User: The target is a ParB N-terminal domain-containing protein from Bradyrhizobium: MNRIGRRTAIAMLLIVAFAVETWPIDRLRPYERNSRRHAPEQIEQIAASIRQWGWTMPILAADDGTVLAGHGRLAAGKLLGFTEVPVIVALGWTEQQKRAYVIADNRLTDASD

The starting design is a 90-residue minibinder: PSLFEKFNAVLYEQLEEKFSGMSDDEIVEFFENPEAIAEFFKNAEIPEELEPFGGRLKKEAAEEMLKSEKRQKKLKEAVEQLKKILKENQ

The predicted pose of the binder on its target:
Amino acid sequence: MNRIGRRTAIAMLLIVAFAVETWPIDRLRPYERNSRRHAPEQIEQIAASIRQWGWTMPILAADDGTVLAGHGRLAAGKLLGFTEVPVIVALGWTEQQKRAYVIADNRLTDASD
Amino acid sequence: PSLFEKFNAVLYEQLEEKFSGMSDDEIVEFFENPEAIAEFFKNAEIPEELEPFGGRLKKEAAEEMLKSEKRQKKLKEAVEQLKKILKENQ
């Protein structure tokens, strides 16, 4: 088997294992603080990338629609007029777990300042 | 990159290493075995900085692979696609 076949097999497995779904974009609820992490210019750059290459990385969301990762892609998708987006669902997360993830992700960003 | 992007890259690398030691038939057999897939995700090693959320994600992937009829149906569809891809590339 060649390298392309192995990469395809891995991608297929990850899509199944994480149950990538297509959601109406209006179902997603951005975490208010994270919407401030992306300058308008950065959002436009993400939108240009999506226009050129398509939507390559799904948004990570809790089952209640709370966005855990991908706020920039969500904002860019809205800018581009997308009605549906690819989502990975983090099943059964509590409010504490959702908050802990957002704090941890923000700390990694702050640490790189 | 985000924590999720780093987490995905770690799993991708471990799967690439695992598959590099397997024949095409062995890869198909792995896909056909939800218990083997669940065991991979259950035991996947991730860096400590990713463990708080990555541990939950990989545990959920393992559990849903075993108990979700929808997940297993999608797996069977993926197996059929995989078999076609591997035969056409031989």

Where does it sit?

Reply: Mainly along a hydrophobic target helix carrying A9, I10, L13, L14, V16, A17 and F18. Binder helix 1 also reaches target M57, I88 and Y101, while helix 4 lies against target A90, L91 and W93. All structures and outcomes here are computed, and none comes from an experiment. Each variant builds on the incumbent, the best design so far, and is compared with it.

User: What happens with F31Y, E64L and R71V?

Reply: The combination is expected to hurt. In helix 2, Y31 keeps its contacts and adds a hydrogen bond to the target's A9 backbone, but L64 in helix 4 only grazes target L91. In helix 5, V71 loses arginine's packing on target A17 and A19 and its hydrogen bond to the A17 backbone, perhaps outweighing the gain.

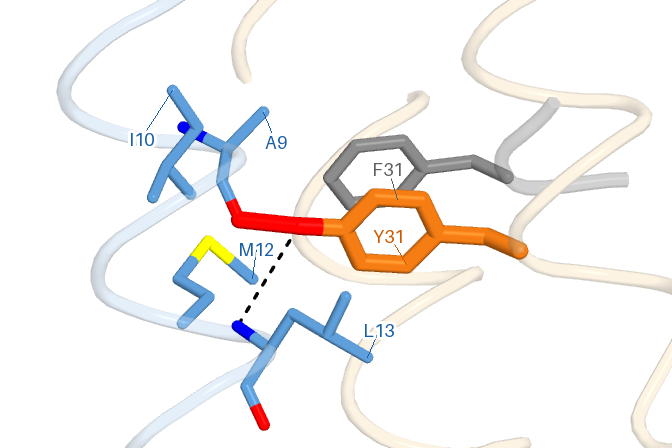
F31Y is shown by target A9, I10, M12 and L13, with the old side chain gray, the new one orange and target residues blue. These views use one predicted model apiece and draw its polar contacts as dashes; some don't hold up in repeat predictions, and the text doesn't count them.

User: And L75F with A78L, in helix 5?

Reply: These are predicted to be severely damaging. L75 originally rests on target V16, and A78 just brushes target M12 and V16. The variant has no reliable pose, so crowding by the larger side chains is only a guess.

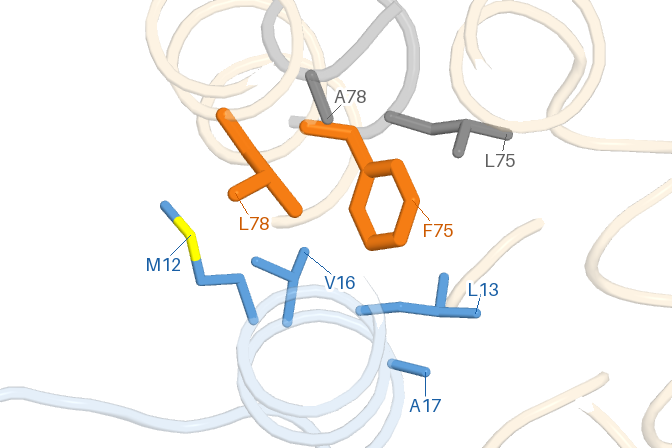
L75F and A78L appear beside target M12, L13, V16 and A17.

User: How about A61S and R71F?

Reply: This pair is predicted to be deleterious. A61 in helix 4 nestles against target A17 and F18, whereas polar serine makes no lasting contact. F71, like valine before it, retains only target V16, suggesting that hydrophobicity cannot replace arginine's reach and hydrogen bonding.

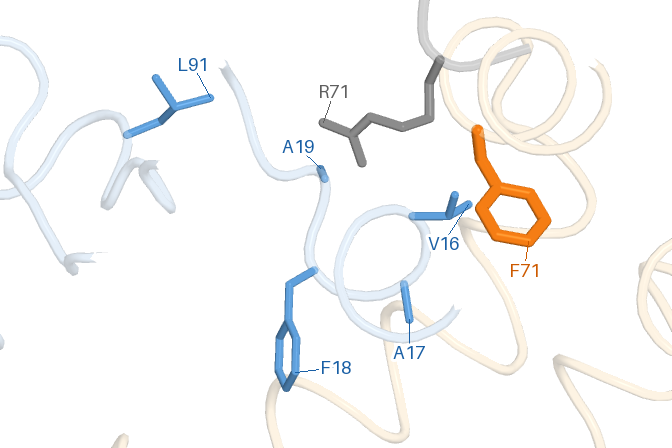
R71F is drawn with target V16, A17, F18, A19 and L91.

User: What about L3H and E49L?

Reply: They are predicted to be neutral. H3, near the start of helix 1, gives up packing on target Y101 and D105 but keeps A104, L108 and the backbone hydrogen bond to D105. Position 49 has no steady target contact either way. The incumbent stays.

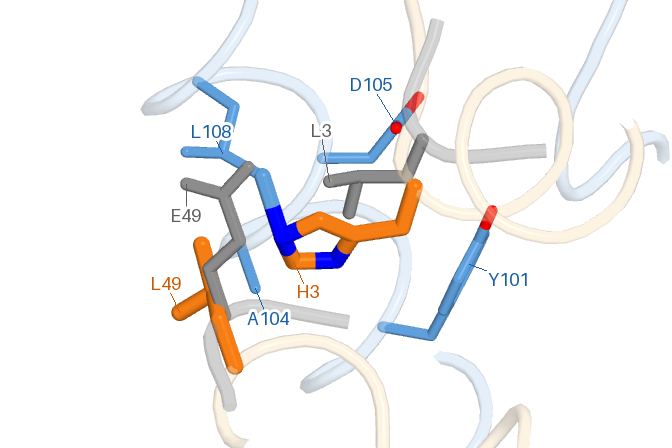
L3H and E49L are shown with target Y101, A104, D105 and L108.

User: K6R, S20E and E60Q?

Reply: Together they are expected to help, and this variant becomes the incumbent. Binder R6 reaches target L108, which lysine does not, while position 20 still only skims the target's R6. Q60 in helix 4 keeps the hydrogen bond to the target's L91 backbone and adds one to V89's, plausibly because an amide can donate as well as accept. No substitution can be credited alone.

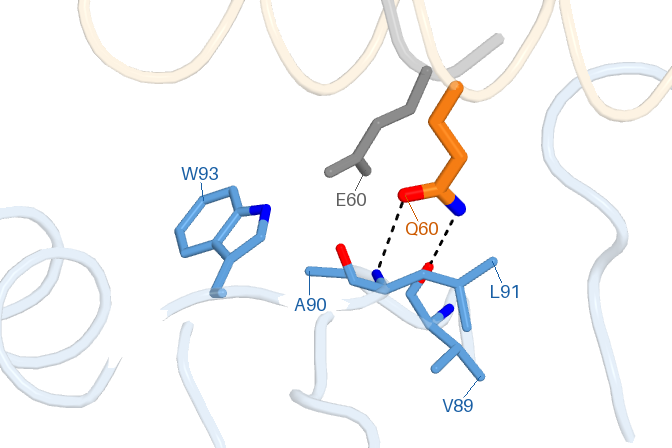
E60Q is drawn beside target V89, A90, L91 and W93.

User: What do F53A and A78W do?

Reply: They are expected to hurt badly. A53 in helix 4 still touches target W93 and Y101, though with much less surface than a ring offers. W78 now presses on target M12 and V16. Both variants enlarging A78 fare very poorly, hinting at limited room, although each carries another substitution.

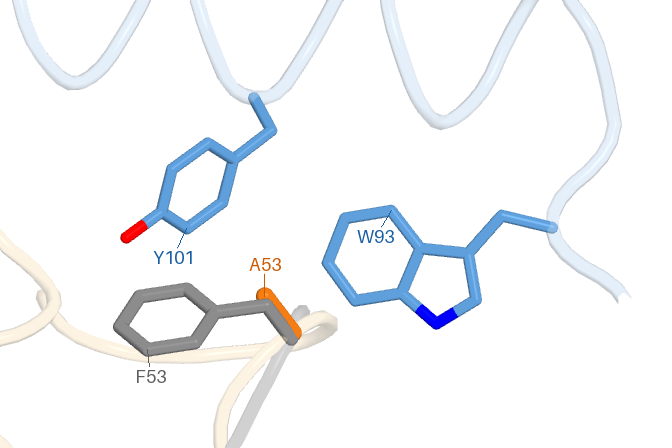
F53A is shown against target W93 and Y101.

User: And F19V with I27L?

Reply: The pair is predicted to be damaging. At the end of helix 1, V19 keeps target I10 but trades a backbone hydrogen bond with target R6 for packing. L27 in helix 2 keeps target M1 and loses R6, while binder D24 leaves target M1. The altered shapes may fit this end of the target helix less well.

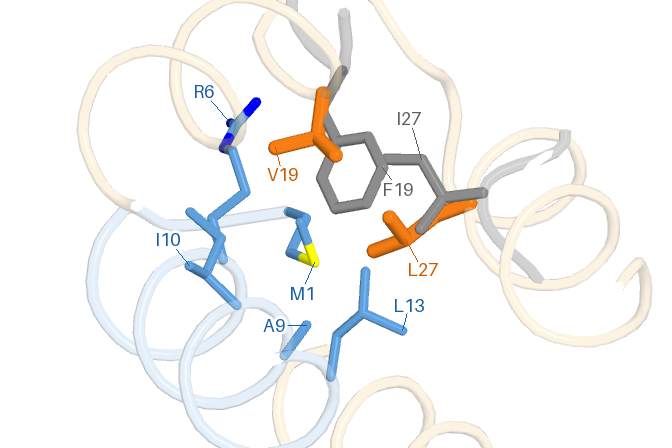
F19V and I27L appear with target M1, R6, A9, I10 and L13.

User: How do N8M and K74R fare?

Reply: They are predicted to be advantageous and are carried forward. N8 in helix 1 touches only target M57, while flexible, nonpolar methionine also reaches L14, F18 and I88, apparently filling a hydrophobic gap. In helix 5, lysine's faint contacts give way to R74 packing on target V16 and A19 and hydrogen bonding to the V20 backbone. Either or both could contribute.

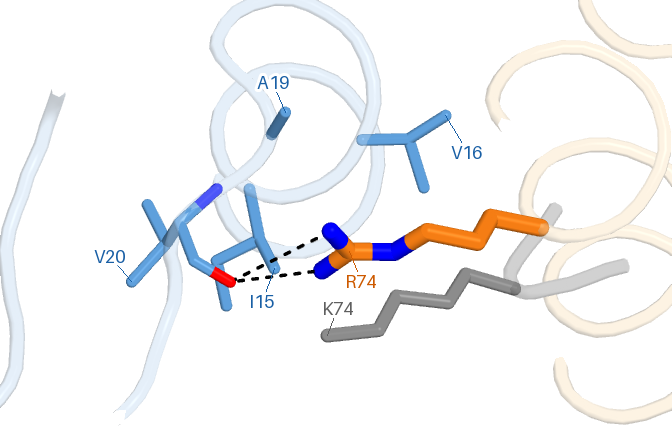
K74R is drawn with target I15, V16, A19 and V20.

User: What about F53M, R56S and E64D, all in helix 4?

Reply: This set is expected to hurt. M53 still meets target W93 and Y101, but without aromatic packing. S56 replaces arginine's packing on target W93 and Q97 with a hydrogen bond to W93, and the shorter D64 loses target L91. Reduced coverage around the tryptophan is one possible cause.

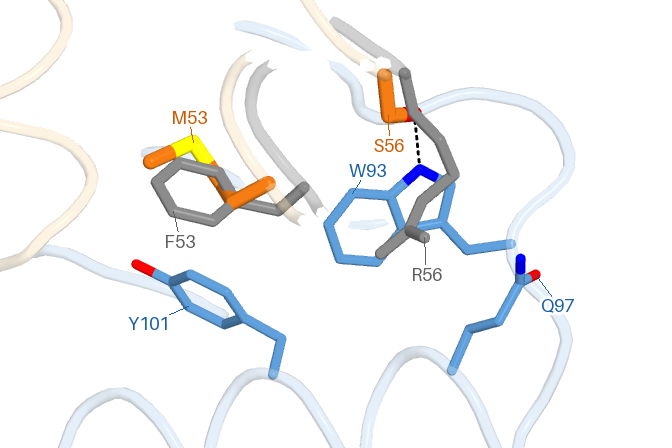
F53M and R56S are shown by target W93, Q97 and Y101.

User: F7H and E64K?

Reply: These are predicted to be deleterious. H7 in helix 1 still lies against target F18, but a polar ring probably suits that greasy neighbor less. K64 reverses the charge and scarcely meets target L91.

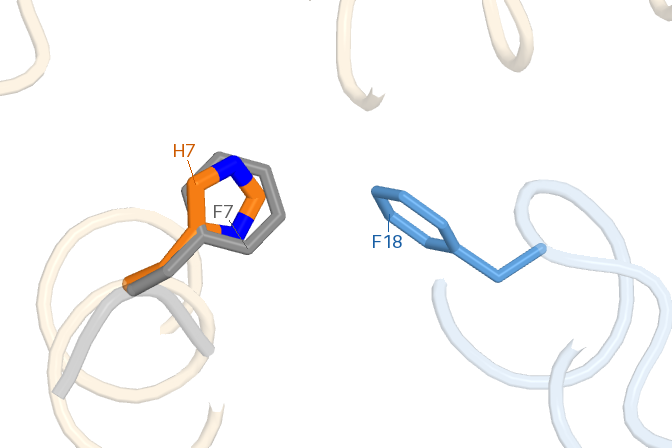
F7H is shown next to target F18.

User: And F4Y, M8H and L15I, in helix 1?

Reply: The trio is predicted to be damaging. Y4 keeps target M57 and I88 but loses L60 and A69, and H8 retains only target L14 from methionine's cluster. I15 has the same partners as leucine. The likeliest explanation is polar groups intruding on a hydrophobic patch.

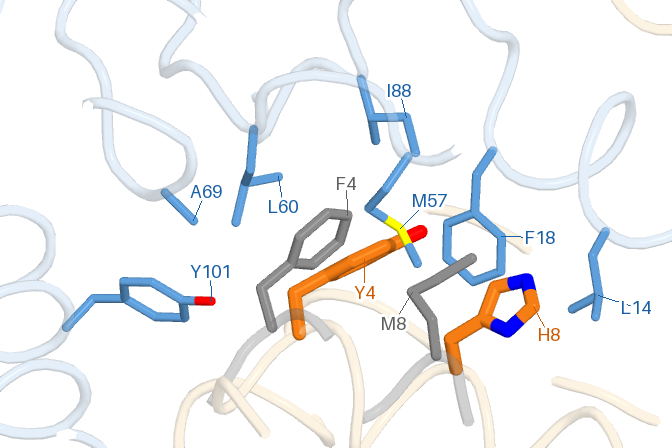
F4Y and M8H appear among target L14, F18, M57, L60, A69, I88 and Y101.

User: What happens with E5T and R56K?

Reply: They are expected to hurt. T5 in helix 1 stays on target M57 but, being uncharged, cannot keep glutamate's salt bridge to target R73. K56 preserves the contacts with target W93 and Q97. The salt bridge is the visible loss, though an earlier variant improves while losing it, so the cause is uncertain.

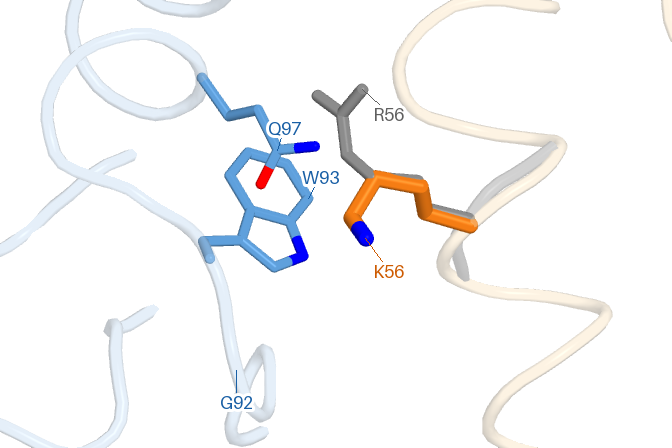
R56K is drawn with target G92, W93 and Q97.

User: How about L3F, Y12V and L57V?

Reply: This variant is predicted to be strongly deleterious. F3 loses target A104, and V12 in helix 1 keeps target I10 but drops R7 and L14. In helix 4, V57 leaves target L60, A90 and W93 and touches F18 instead. The short valines probably leave gaps, and branching so near the backbone also suits helices poorly.

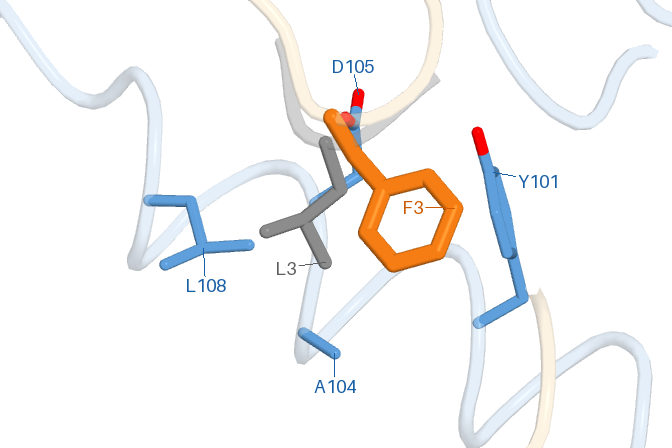
L3F is shown with target Y101, A104, D105 and L108.

User: Q60M with R74N?

Reply: The two are expected to hurt. Methionine cannot make glutamine's hydrogen bonds to the target's V89 and L91 backbone, and only brushes target F18. The shorter N74 keeps target V16 but loses A19 and the bond to V20. This suggests a use for long polar side chains where target backbone is exposed.

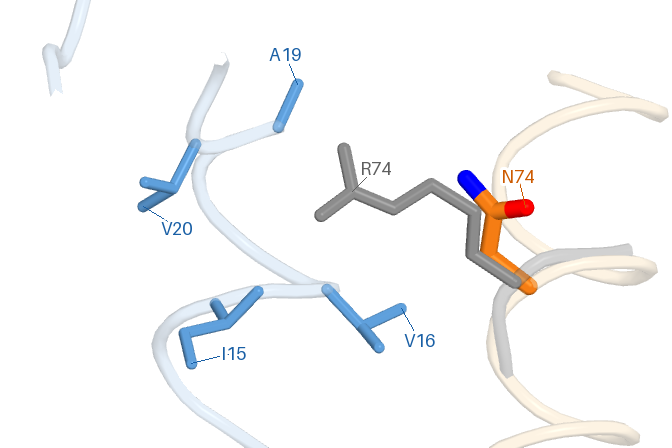
R74N appears beside target I15, V16, A19 and V20.

User: And E64N with L86F?

Reply: This pair is predicted to be beneficial, giving a new incumbent. N64 exchanges packing on target L91 for a hydrogen bond to the target's A17 backbone, which leucine, aspartate and lysine here do not make. F86, late in helix 5, moves from target M1 to G5, where the absent side chain may leave room for a ring. Binder L82 also gains target A9. The credit cannot be divided.

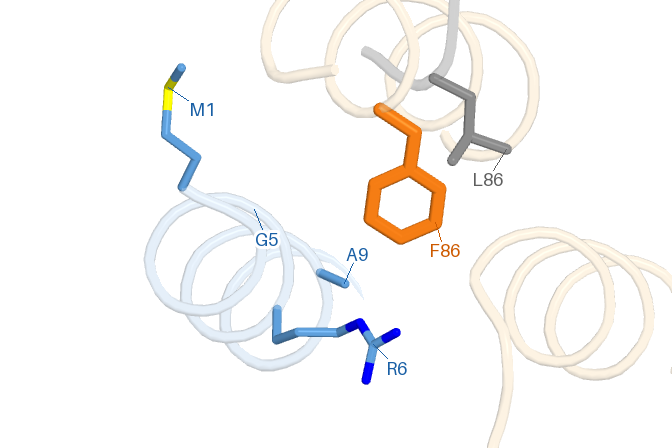
L86F is drawn with target M1, G5, R6 and A9.

User: What do L11F and L82S do?

Reply: They are predicted to be highly damaging. F11 in helix 1 adds target L14 to its contact with F18, but binder L15 loses L14, possibly displaced by the ring. S82 in helix 5 reduces leucine's packing on target A9 to a glancing touch, and may also weaken the binder's own core.

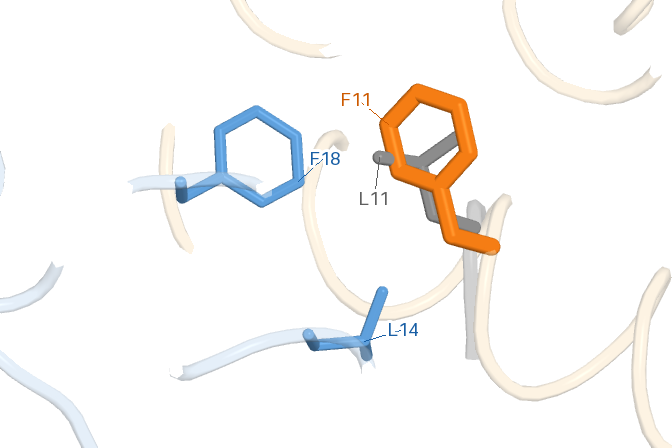
L11F is shown against target L14 and F18.

User: What about L15Q and E20R?

Reply: These are expected to hurt. Q15 still contacts target I10, L13 and L14, and position 20 remains at the fringe of target R6, so the contacts do not explain the result. Burying an amide among hydrophobic residues, or bringing two arginines together, could be costly.

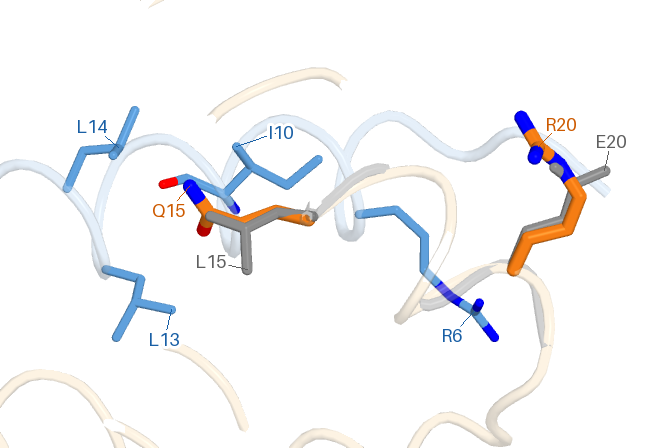
L15Q and E20R appear with target R6, I10, L13 and L14.

User: Which design is best overall?

Reply: The incumbent carrying K6R, N8M, S20E, E60Q, E64N, K74R and L86F. It is predicted to be far better than the start, with a confidently modelled interface.

Its sequence is: PSLFERFMAVLYEQLEEKFEGMSDDEIVEFFENPEAIAEFFKNAEIPEELEPFGGRLKKQAAENMLKSEKRQKRLKEAVEQLKKIFKENQ

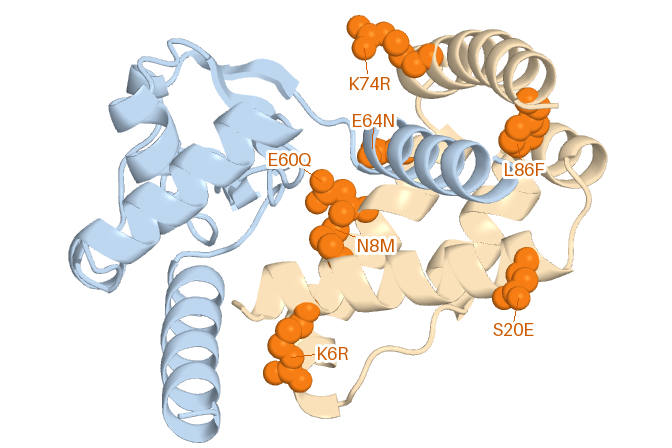
The whole final complex shows the target in pale blue, the binder in pale orange and side chains that differ from the start as orange spheres.

User: So what does this target want from a binder?

Reply: The predictions favor a well-fitted hydrophobic face with polar edges, though grouped substitutions make each position's role an inference. Binder F4, F7, M8, L11 and L15 cover the patch formed by target I10, L13, L14, F18, M57 and I88. Binder F53, R56 and L57 surround target W93, small A61 fits against target A17 and F18, and L82 and F86 cover target A9 and G5.

At the edges, they favor binder amides at 60 and 64 that bond to target backbone, and long arginines at 71 and 74 near target A19 and V16. Acidic E5 and D24 pair with target R73 and R6.

They disfavor polar groups in the hydrophobic face, shorter side chains at binder positions 12, 53, 57 and 82, and extra bulk at 11, 75 and especially 78, even when it adds a contact.